Side-chain substitutions in a nanobody designed against ribosomal protein uS15

The site on small ribosomal subunit protein uS15 from Dehalococcoides mccartyi posed a mixed chemical problem. Its helices placed aliphatic side chains beside histidine and arginine, while its C-terminal loop exposed backbone groups, so a binder had to accommodate nonpolar, polar and charged surfaces together. All structures and outcomes described here came from computational prediction rather than experiment.

Target sequence: MDKQEKSLIINEFKKSENDTGSTEVQVALLTARIHQLTTHMIANKHDFHTKRSLLTLVGRRRRLLSYMRNNNGAGYQELIANLGLRK

Starting nanobody sequence: QLQLQESGPGLVKPSETLSLTCTVSGGSISSGNYSWGWIRQPPGKGLEWIGHITVKGFTIYNPSLENRVTISVDTSKNQFSLKLSSVTAADTAVYYCARASLSIDGPALFDYRGQGTLVTVSS

The two are predicted to dock like this:
Amino acid sequence: MDKQEKSLIINEFKKSENDTGSTEVQVALLTARIHQLTTHMIANKHDFHTKRSLLTLVGRRRRLLSYMRNNNGAGYQELIANLGLRK
Amino acid sequence: QLQLQESGPGLVKPSETLSLTCTVSGGSISSGNYSWGWIRQPPGKGLEWIGHITVKGFTIYNPSLENRVTISVDTSKNQFSLKLSSVTAADTAVYYCARASLSIDGPALFDYRGQGTLVTVSS
């Protein structure tokens, strides 16, 4: 993920002008990284290191989403719909 | 039953833009939290994921193609599309549209895919 792509994601999901680290921004950035690693995994099915990284990022995203669900249920639902995430 | 159908020109001239549309039937593109994307398979090669989009407009592209690719969605027509600019012979492939199920707890799964359409880049 390059700087321009990262900035576009931050701007789309930030809660304020100075927001670069909110739960929504972090989940969106993780989702983009997970999808790009998934694209790499399709081309390189036996890349064990990429698979481990993918599962680690999925775990972190899940924990952030669980926190958000407990503290802002409406925002959680909007975010997962926006990112195409299920459950 | 959900069905995906690719449509568009099968022949594209070099340096021009490849343009394909996927029409979704048997279900709404807006139902559930799915992503909608494009995959291609060049002759004699494996599948290559091009990118995907949500109906809310969130896109993720394959980094090797991101400067030439645009994926868009039209919920009123239950369609999504691919544009790939500045094509060369290397872009000759069978192109598939697909639905991705992106689990919170896991990697992406493709559960529906179109039949595929051959696009040849040739003078």

Residues were numbered sequentially along each chain, without an antibody numbering scheme. Every substitution was made in the nanobody, and each candidate was compared with the parent sequence, the best design up to that point.

Ile60Leu was examined first, and predicted binding held. In CDR2, Ile60 lay against target Thr31, Ala32 and His35. Leucine kept the latter two, while binder His52 lost its hydrogen bond to target His35. Either aliphatic shape appeared acceptable, and the substitution was not adopted.

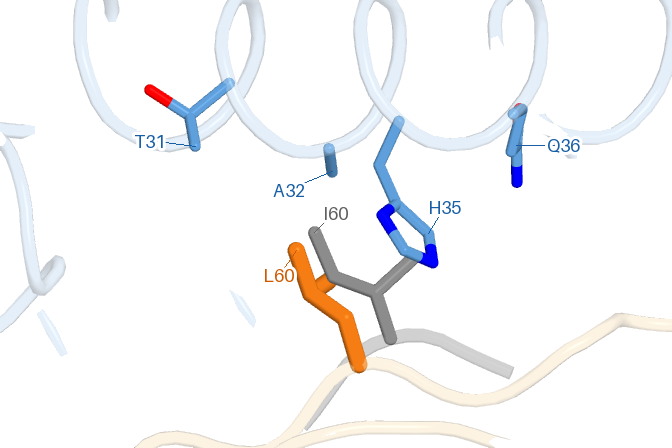
Ile60Leu is shown near target Thr31, Ala32, His35 and Gln36, with the old side chain gray, the new one orange and target residues blue. The close-ups each come from a single predicted structure, whose polar contacts are dashed; some don't hold up in repeat predictions, and the text doesn't count them.

In the Gly106Tyr variant, predicted recognition of the target was intact. This CDR3 glycine only grazed target Val58 and Arg61, and tyrosine merely brushed Val58. The ring apparently found little to pack against, and glycine was retained.

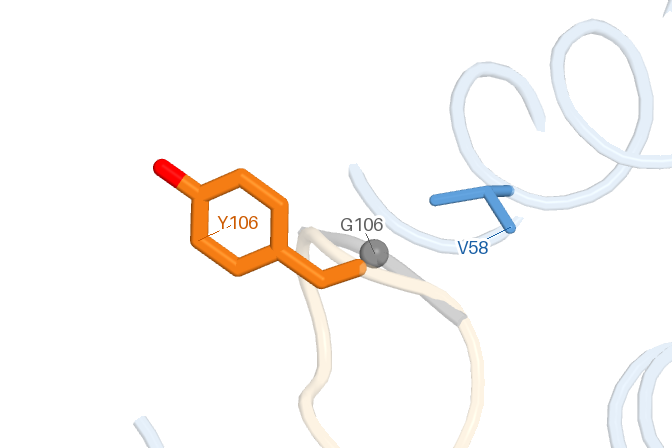
Gly106Tyr is shown near target Val58.

When Ser35Arg + Phe110Leu was examined, predicted binding diminished. Ser35 in CDR1 had lightly touched target Leu83 and Gly84, and Phe110 in CDR3 had rested on target Ile42. The candidate could not be placed reliably on the target, so contacts could not explain the loss, and the pair was discarded.

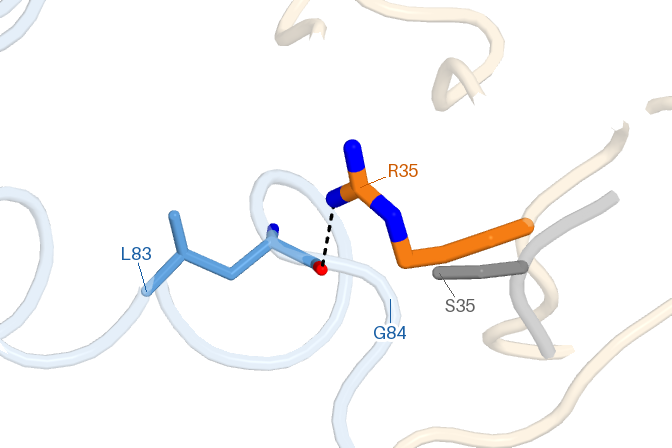
Ser35Arg is shown near target Leu83 and Gly84.

For Leu102Asp + Ile104Val, the predicted consequence was improved binding. In CDR3, Leu102 had packed against target His35. Aspartate instead hydrogen-bonded to His35, formed a salt bridge with target Arg61 and touched Leu85, preserving the backbone hydrogen bond to Arg86. The smaller Val104 kept target Leu65 but gave up packing along the C-terminal loop. Charge pairing was a plausible source of the gain, although this candidate did not separate the substitutions. Both entered the parent sequence.

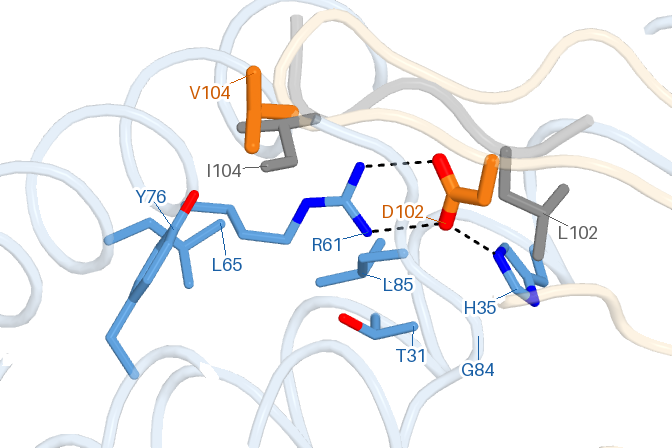
Leu102Asp + Ile104Val is shown near target Thr31, His35, Arg61, Leu65 and Leu85.

In the Ser35Gln variant, predicted recognition was far better. Where serine had scarcely reached the target, glutamine hydrogen-bonded to target His35 and the Leu83 backbone and packed against Gly84. Its longer, amide-tipped side chain seemed suited to spanning the helix and the C-terminal loop. Nearby, binder Asn33 gained a hydrogen bond to the backbone of target Ile80. Gln35 was carried forward.

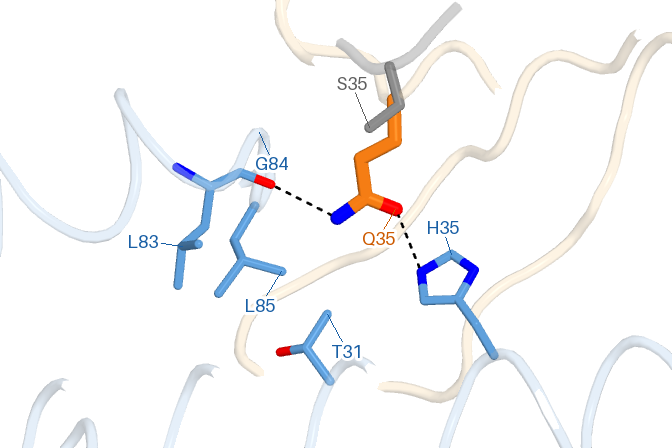
Ser35Gln is shown near target His35, Leu83 and Gly84.

Asp102Leu was examined next, and it greatly diminished predicted binding. Leucine packed against target His35 and Leu85 and kept the backbone bond to Arg86, but lost the His35 hydrogen bond and Arg61 salt bridge. This reversal isolated the value of Asp102 and suggested that nonpolar packing could not replace its polar contacts. The parent sequence stood.

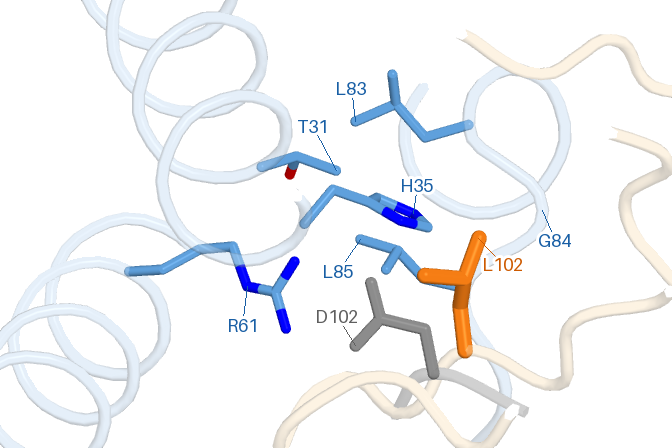
Asp102Leu is shown near target His35, Arg61 and Leu85.

The computed consequence of Gln35Thr + Asp102Ile was much weaker binding. Threonine still touched target Gly84 but made no hydrogen bond to His35 or Leu83, probably because it was too short. Isoleucine lost the polar contacts with target His35 and Arg61. Either substitution could have contributed, and neither was kept.

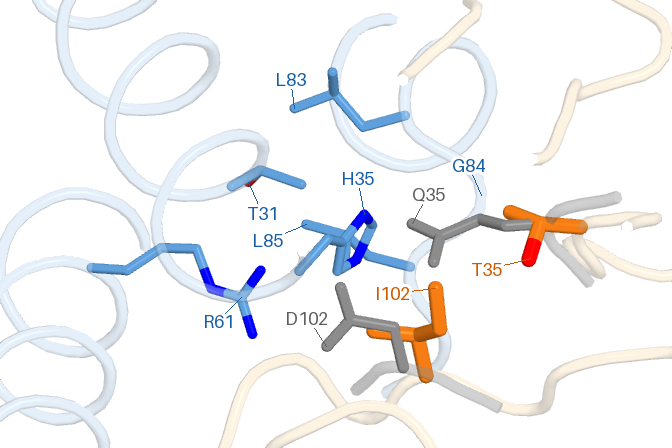
Gln35Thr + Asp102Ile is shown near target His35, Arg61, Leu83 and Gly84.

In the Asp102Gln variant, predicted recognition was poorer. Glutamine hydrogen-bonded to target His35 and Arg61 but, being neutral, formed no salt bridge. The loss was smaller than with leucine, suggesting that hydrogen bonding supplied part of the benefit and negative charge added to it. Aspartate remained.

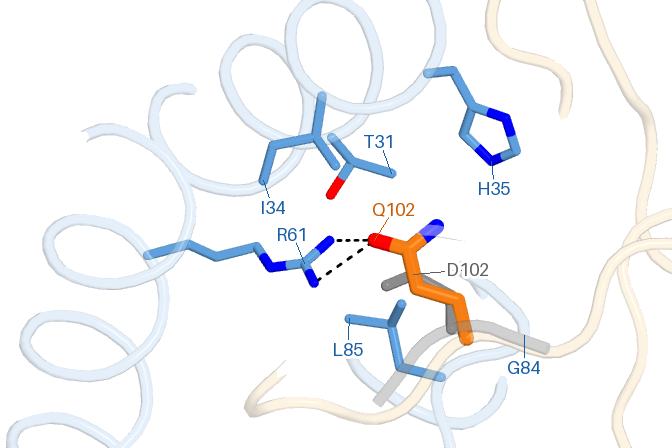
Asp102Gln is shown near target His35, Arg61 and Leu85.

When Ser103Gln was examined, predicted binding was essentially unaffected. Both residues hydrogen-bonded to target Arg61 through the CDR3 backbone, which probably explained why the side chain mattered little. Serine was retained.

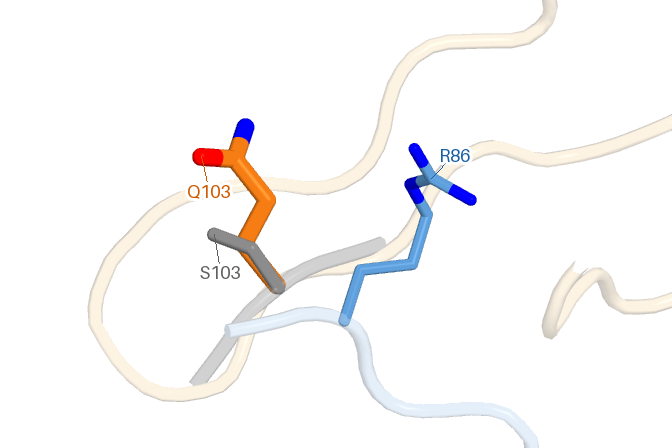
Ser103Gln is shown near target Arg86.

For Ile60Leu + Ala108Pro, the modelled result was improved binding. Ala108 in CDR3 had only skimmed target Ile34, His35 and Thr38, whereas the proline ring packed against them and may also have stiffened the loop. Leu60 kept target Phe13, Ala28 and Thr31 but lost Ala32 and Leu83. Ile60Leu had been neutral alone, but in a different parent sequence, so the gain could be assigned only to the pair. Both were carried forward.

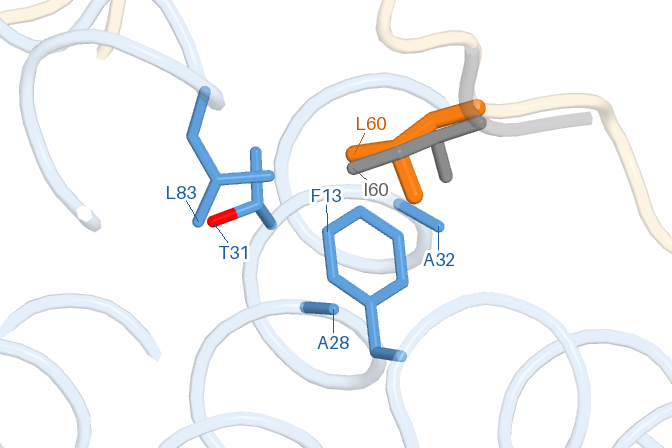
Ile60Leu is shown near target Phe13, Ala28, Thr31, Ala32 and Leu83.

In the Asp102Leu + Val104Ile variant, predicted recognition was far poorer. Restoring these starting residues added packing between binder Ile104 and target Leu85, Arg86 and Lys87, but removed the aspartate's bonds to target His35 and Arg61. The extra packing apparently could not compensate, and the pair was rejected.

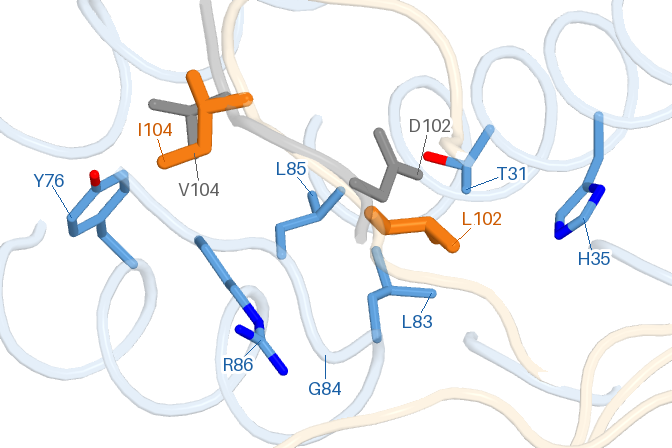
Asp102Leu + Val104Ile is shown near target His35, Tyr76, Leu85 and Arg86.

Ser101Asn, on examination, left predicted binding about the same. Serine and asparagine each hydrogen-bonded to target Arg86, so either small polar side chain seemed adequate at this CDR3 position. The parent sequence was unchanged.

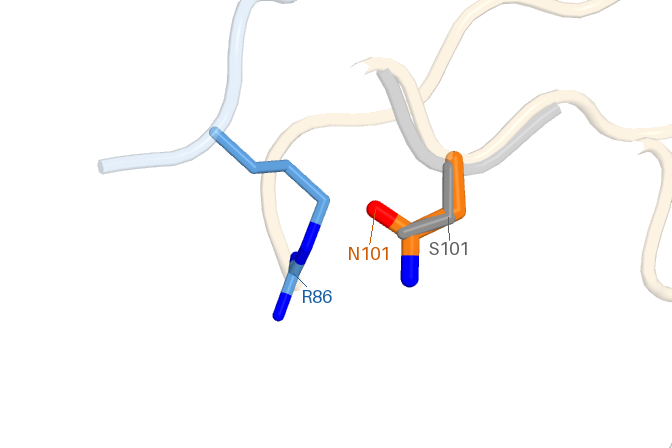
Ser101Asn is shown near target Arg86.

The predicted consequence of Asn33Asp + Asp102Ile was a large loss of binding. In CDR1, Asn33 had hydrogen-bonded to the backbone of target Ile80 and Leu85. Aspartate kept only the packing against Gly84, consistent with a carboxylate being unable to donate a hydrogen bond. Ile102 also lacked the polar contacts with target His35 and Arg61, so the cost of Asn33Asp itself remained unknown. Neither was adopted.

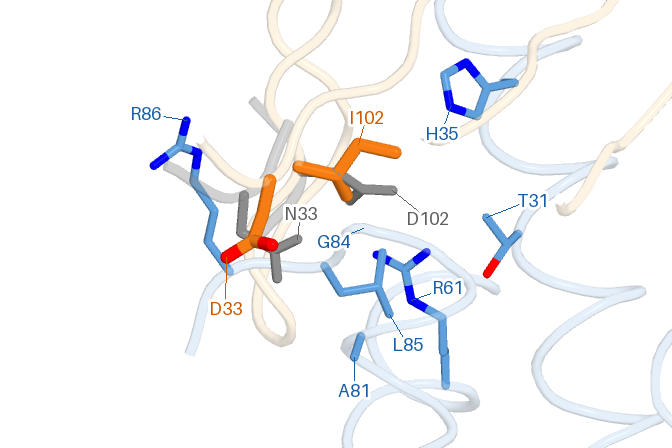
Asn33Asp + Asp102Ile is shown near target His35, Arg61, Gly84 and Leu85.

In the Asp102Trp + Phe110Ser variant, modelled recognition was much poorer. Tryptophan spread across target Thr31, Ile34, His35, Arg61 and Leu85 without reproducing the aspartate's side-chain bonds. Ser110 made no lasting contact where phenylalanine had covered target Thr38 and Ile42. Lost charge pairing and lost nonpolar coverage may both have mattered, and the candidate was set aside.

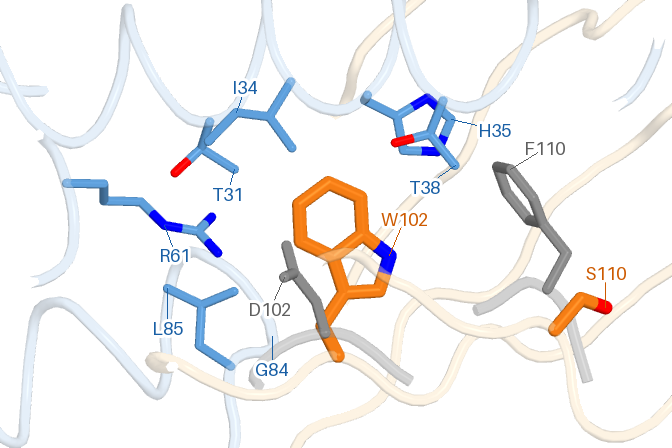
Asp102Trp + Phe110Ser is shown near target Ile34, His35, Thr38 and Arg61.

When Val104Tyr + Gly106Ala was examined, predicted binding changed little. Tyr104 kept the valine's contact with target Leu65, packed against Tyr76, Arg86 and Lys87, and hydrogen-bonded to Tyr76. However, its backbone bond to Arg86 disappeared, as did that between binder Ser103 and target Arg61. Ala106, like glycine, only grazed target Val58 and Arg61. Gains and losses may have cancelled, and the parent sequence stood.

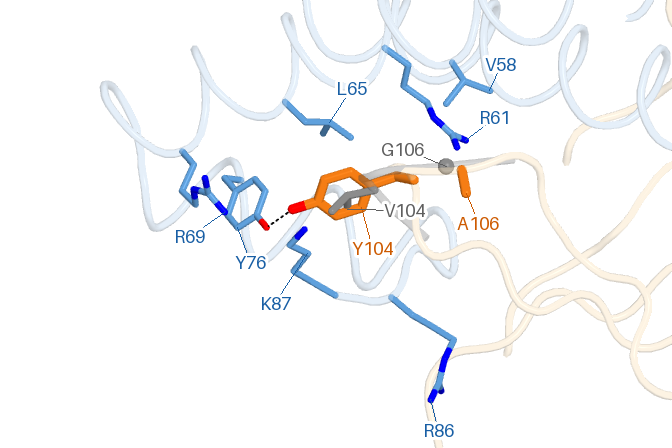
Val104Tyr + Gly106Ala is shown near target Val58, Arg61, Leu65, Tyr76 and Arg86.

For Asp102Leu, now in the parent sequence containing Leu60 and Pro108, computed binding worsened sharply. Leucine again packed against target His35 in place of hydrogen-bonding to it, and the Arg61 salt bridge was lost. Binder Asn33 also lost its bonds to the target backbone. The added proline packing did not appear to make aspartate dispensable, and Asp102 stayed.

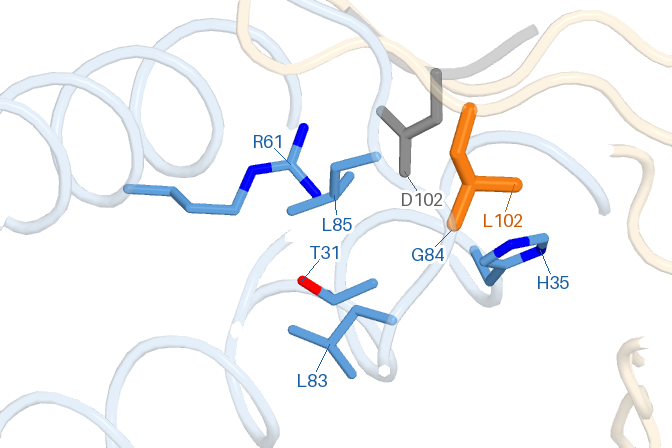
Asp102Leu is shown near target Thr31, His35, Arg61 and Leu85.

In the Asp102Ile variant, predicted recognition was far poorer. Isoleucine preserved the contact with target Leu85 and the backbone bond to Arg86, but not the bonds to His35 and Arg61. Previously seen only in pairs, this substitution was thus sufficient alone for a large loss, and it was rejected.

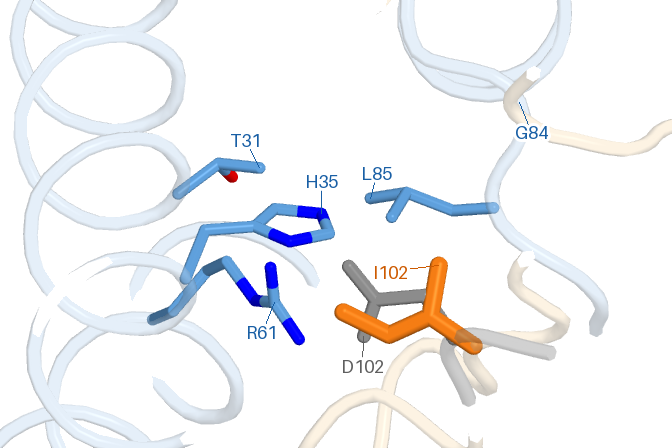
Asp102Ile is shown near target His35, Arg61 and Leu85.

Asp102Tyr + Phe110Met was then examined, and it greatly diminished predicted binding. Tyrosine hydrogen-bonded to target His35 and packed against Thr31, His35 and Leu85, but offered Arg61 no countercharge. Met110 kept target Ile42 and lost Thr38. The effects could not be separated, although a hydrogen bond to His35 was evidently not enough to preserve this candidate's standing. Neither substitution was kept.

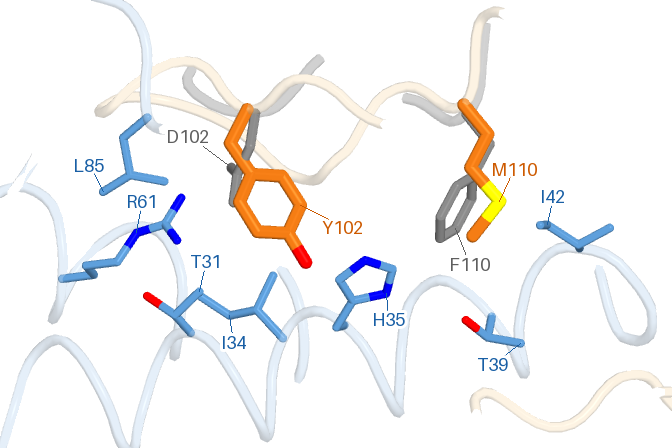
Asp102Tyr + Phe110Met is shown near target Thr31, His35, Ile42 and Arg61.

The best design overall carried Ser35Gln + Ile60Leu + Leu102Asp + Ile104Val + Ala108Pro. It was predicted to bind far better than the starting nanobody, and its interface was modelled with confidence.

Final nanobody sequence: QLQLQESGPGLVKPSETLSLTCTVSGGSISSGNYQWGWIRQPPGKGLEWIGHITVKGFTLYNPSLENRVTISVDTSKNQFSLKLSSVTAADTAVYYCARASDSVDGPPLFDYRGQGTLVTVSS

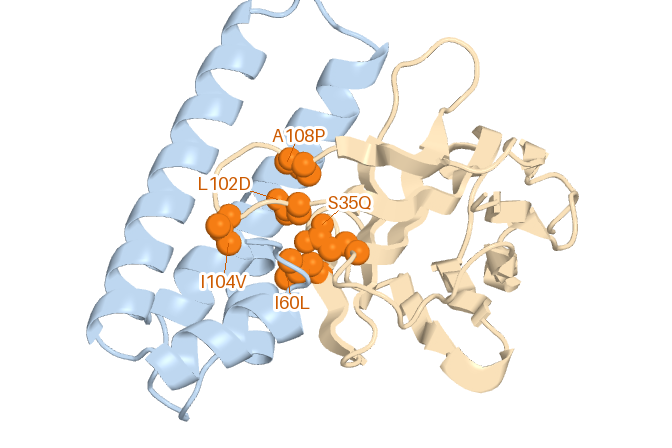
The final complex is shown with the target pale blue, the binder pale orange and the side chains that differ from the start as orange spheres.

The predictions most clearly favored well-placed polar side chains between the target's helices and its C-terminal loop. At binder position 102 they favored aspartate, paired with target Arg61 and hydrogen-bonded to His35. At binder position 35 they favored glutamine, which reached both target His35 and the Leu83 backbone. The modelled interface also included hydrogen bonds from binder Asn33 to the target backbone and from binder Tyr34 and Ser101 to target Arg86, plus a salt bridge from binder Asp105 to target Arg62, although their individual contributions were not established.

Around this polar center, the favored design used nonpolar side chains on the helices: binder Leu60 against target Phe13, Ala28 and Thr31, Pro108 against target Ile34, His35 and Thr38, and Phe110 against target Thr38 and Ile42. The larger side chains tried at binder positions 101, 103, 104 and 106 brought no evident gain. The predictions argued most strongly against an uncharged residue, especially a hydrophobic one, at position 102. They also cautioned against aspartate at 33, arginine or threonine at 35, and removing the aromatic ring at 110, though these appeared only in paired substitutions.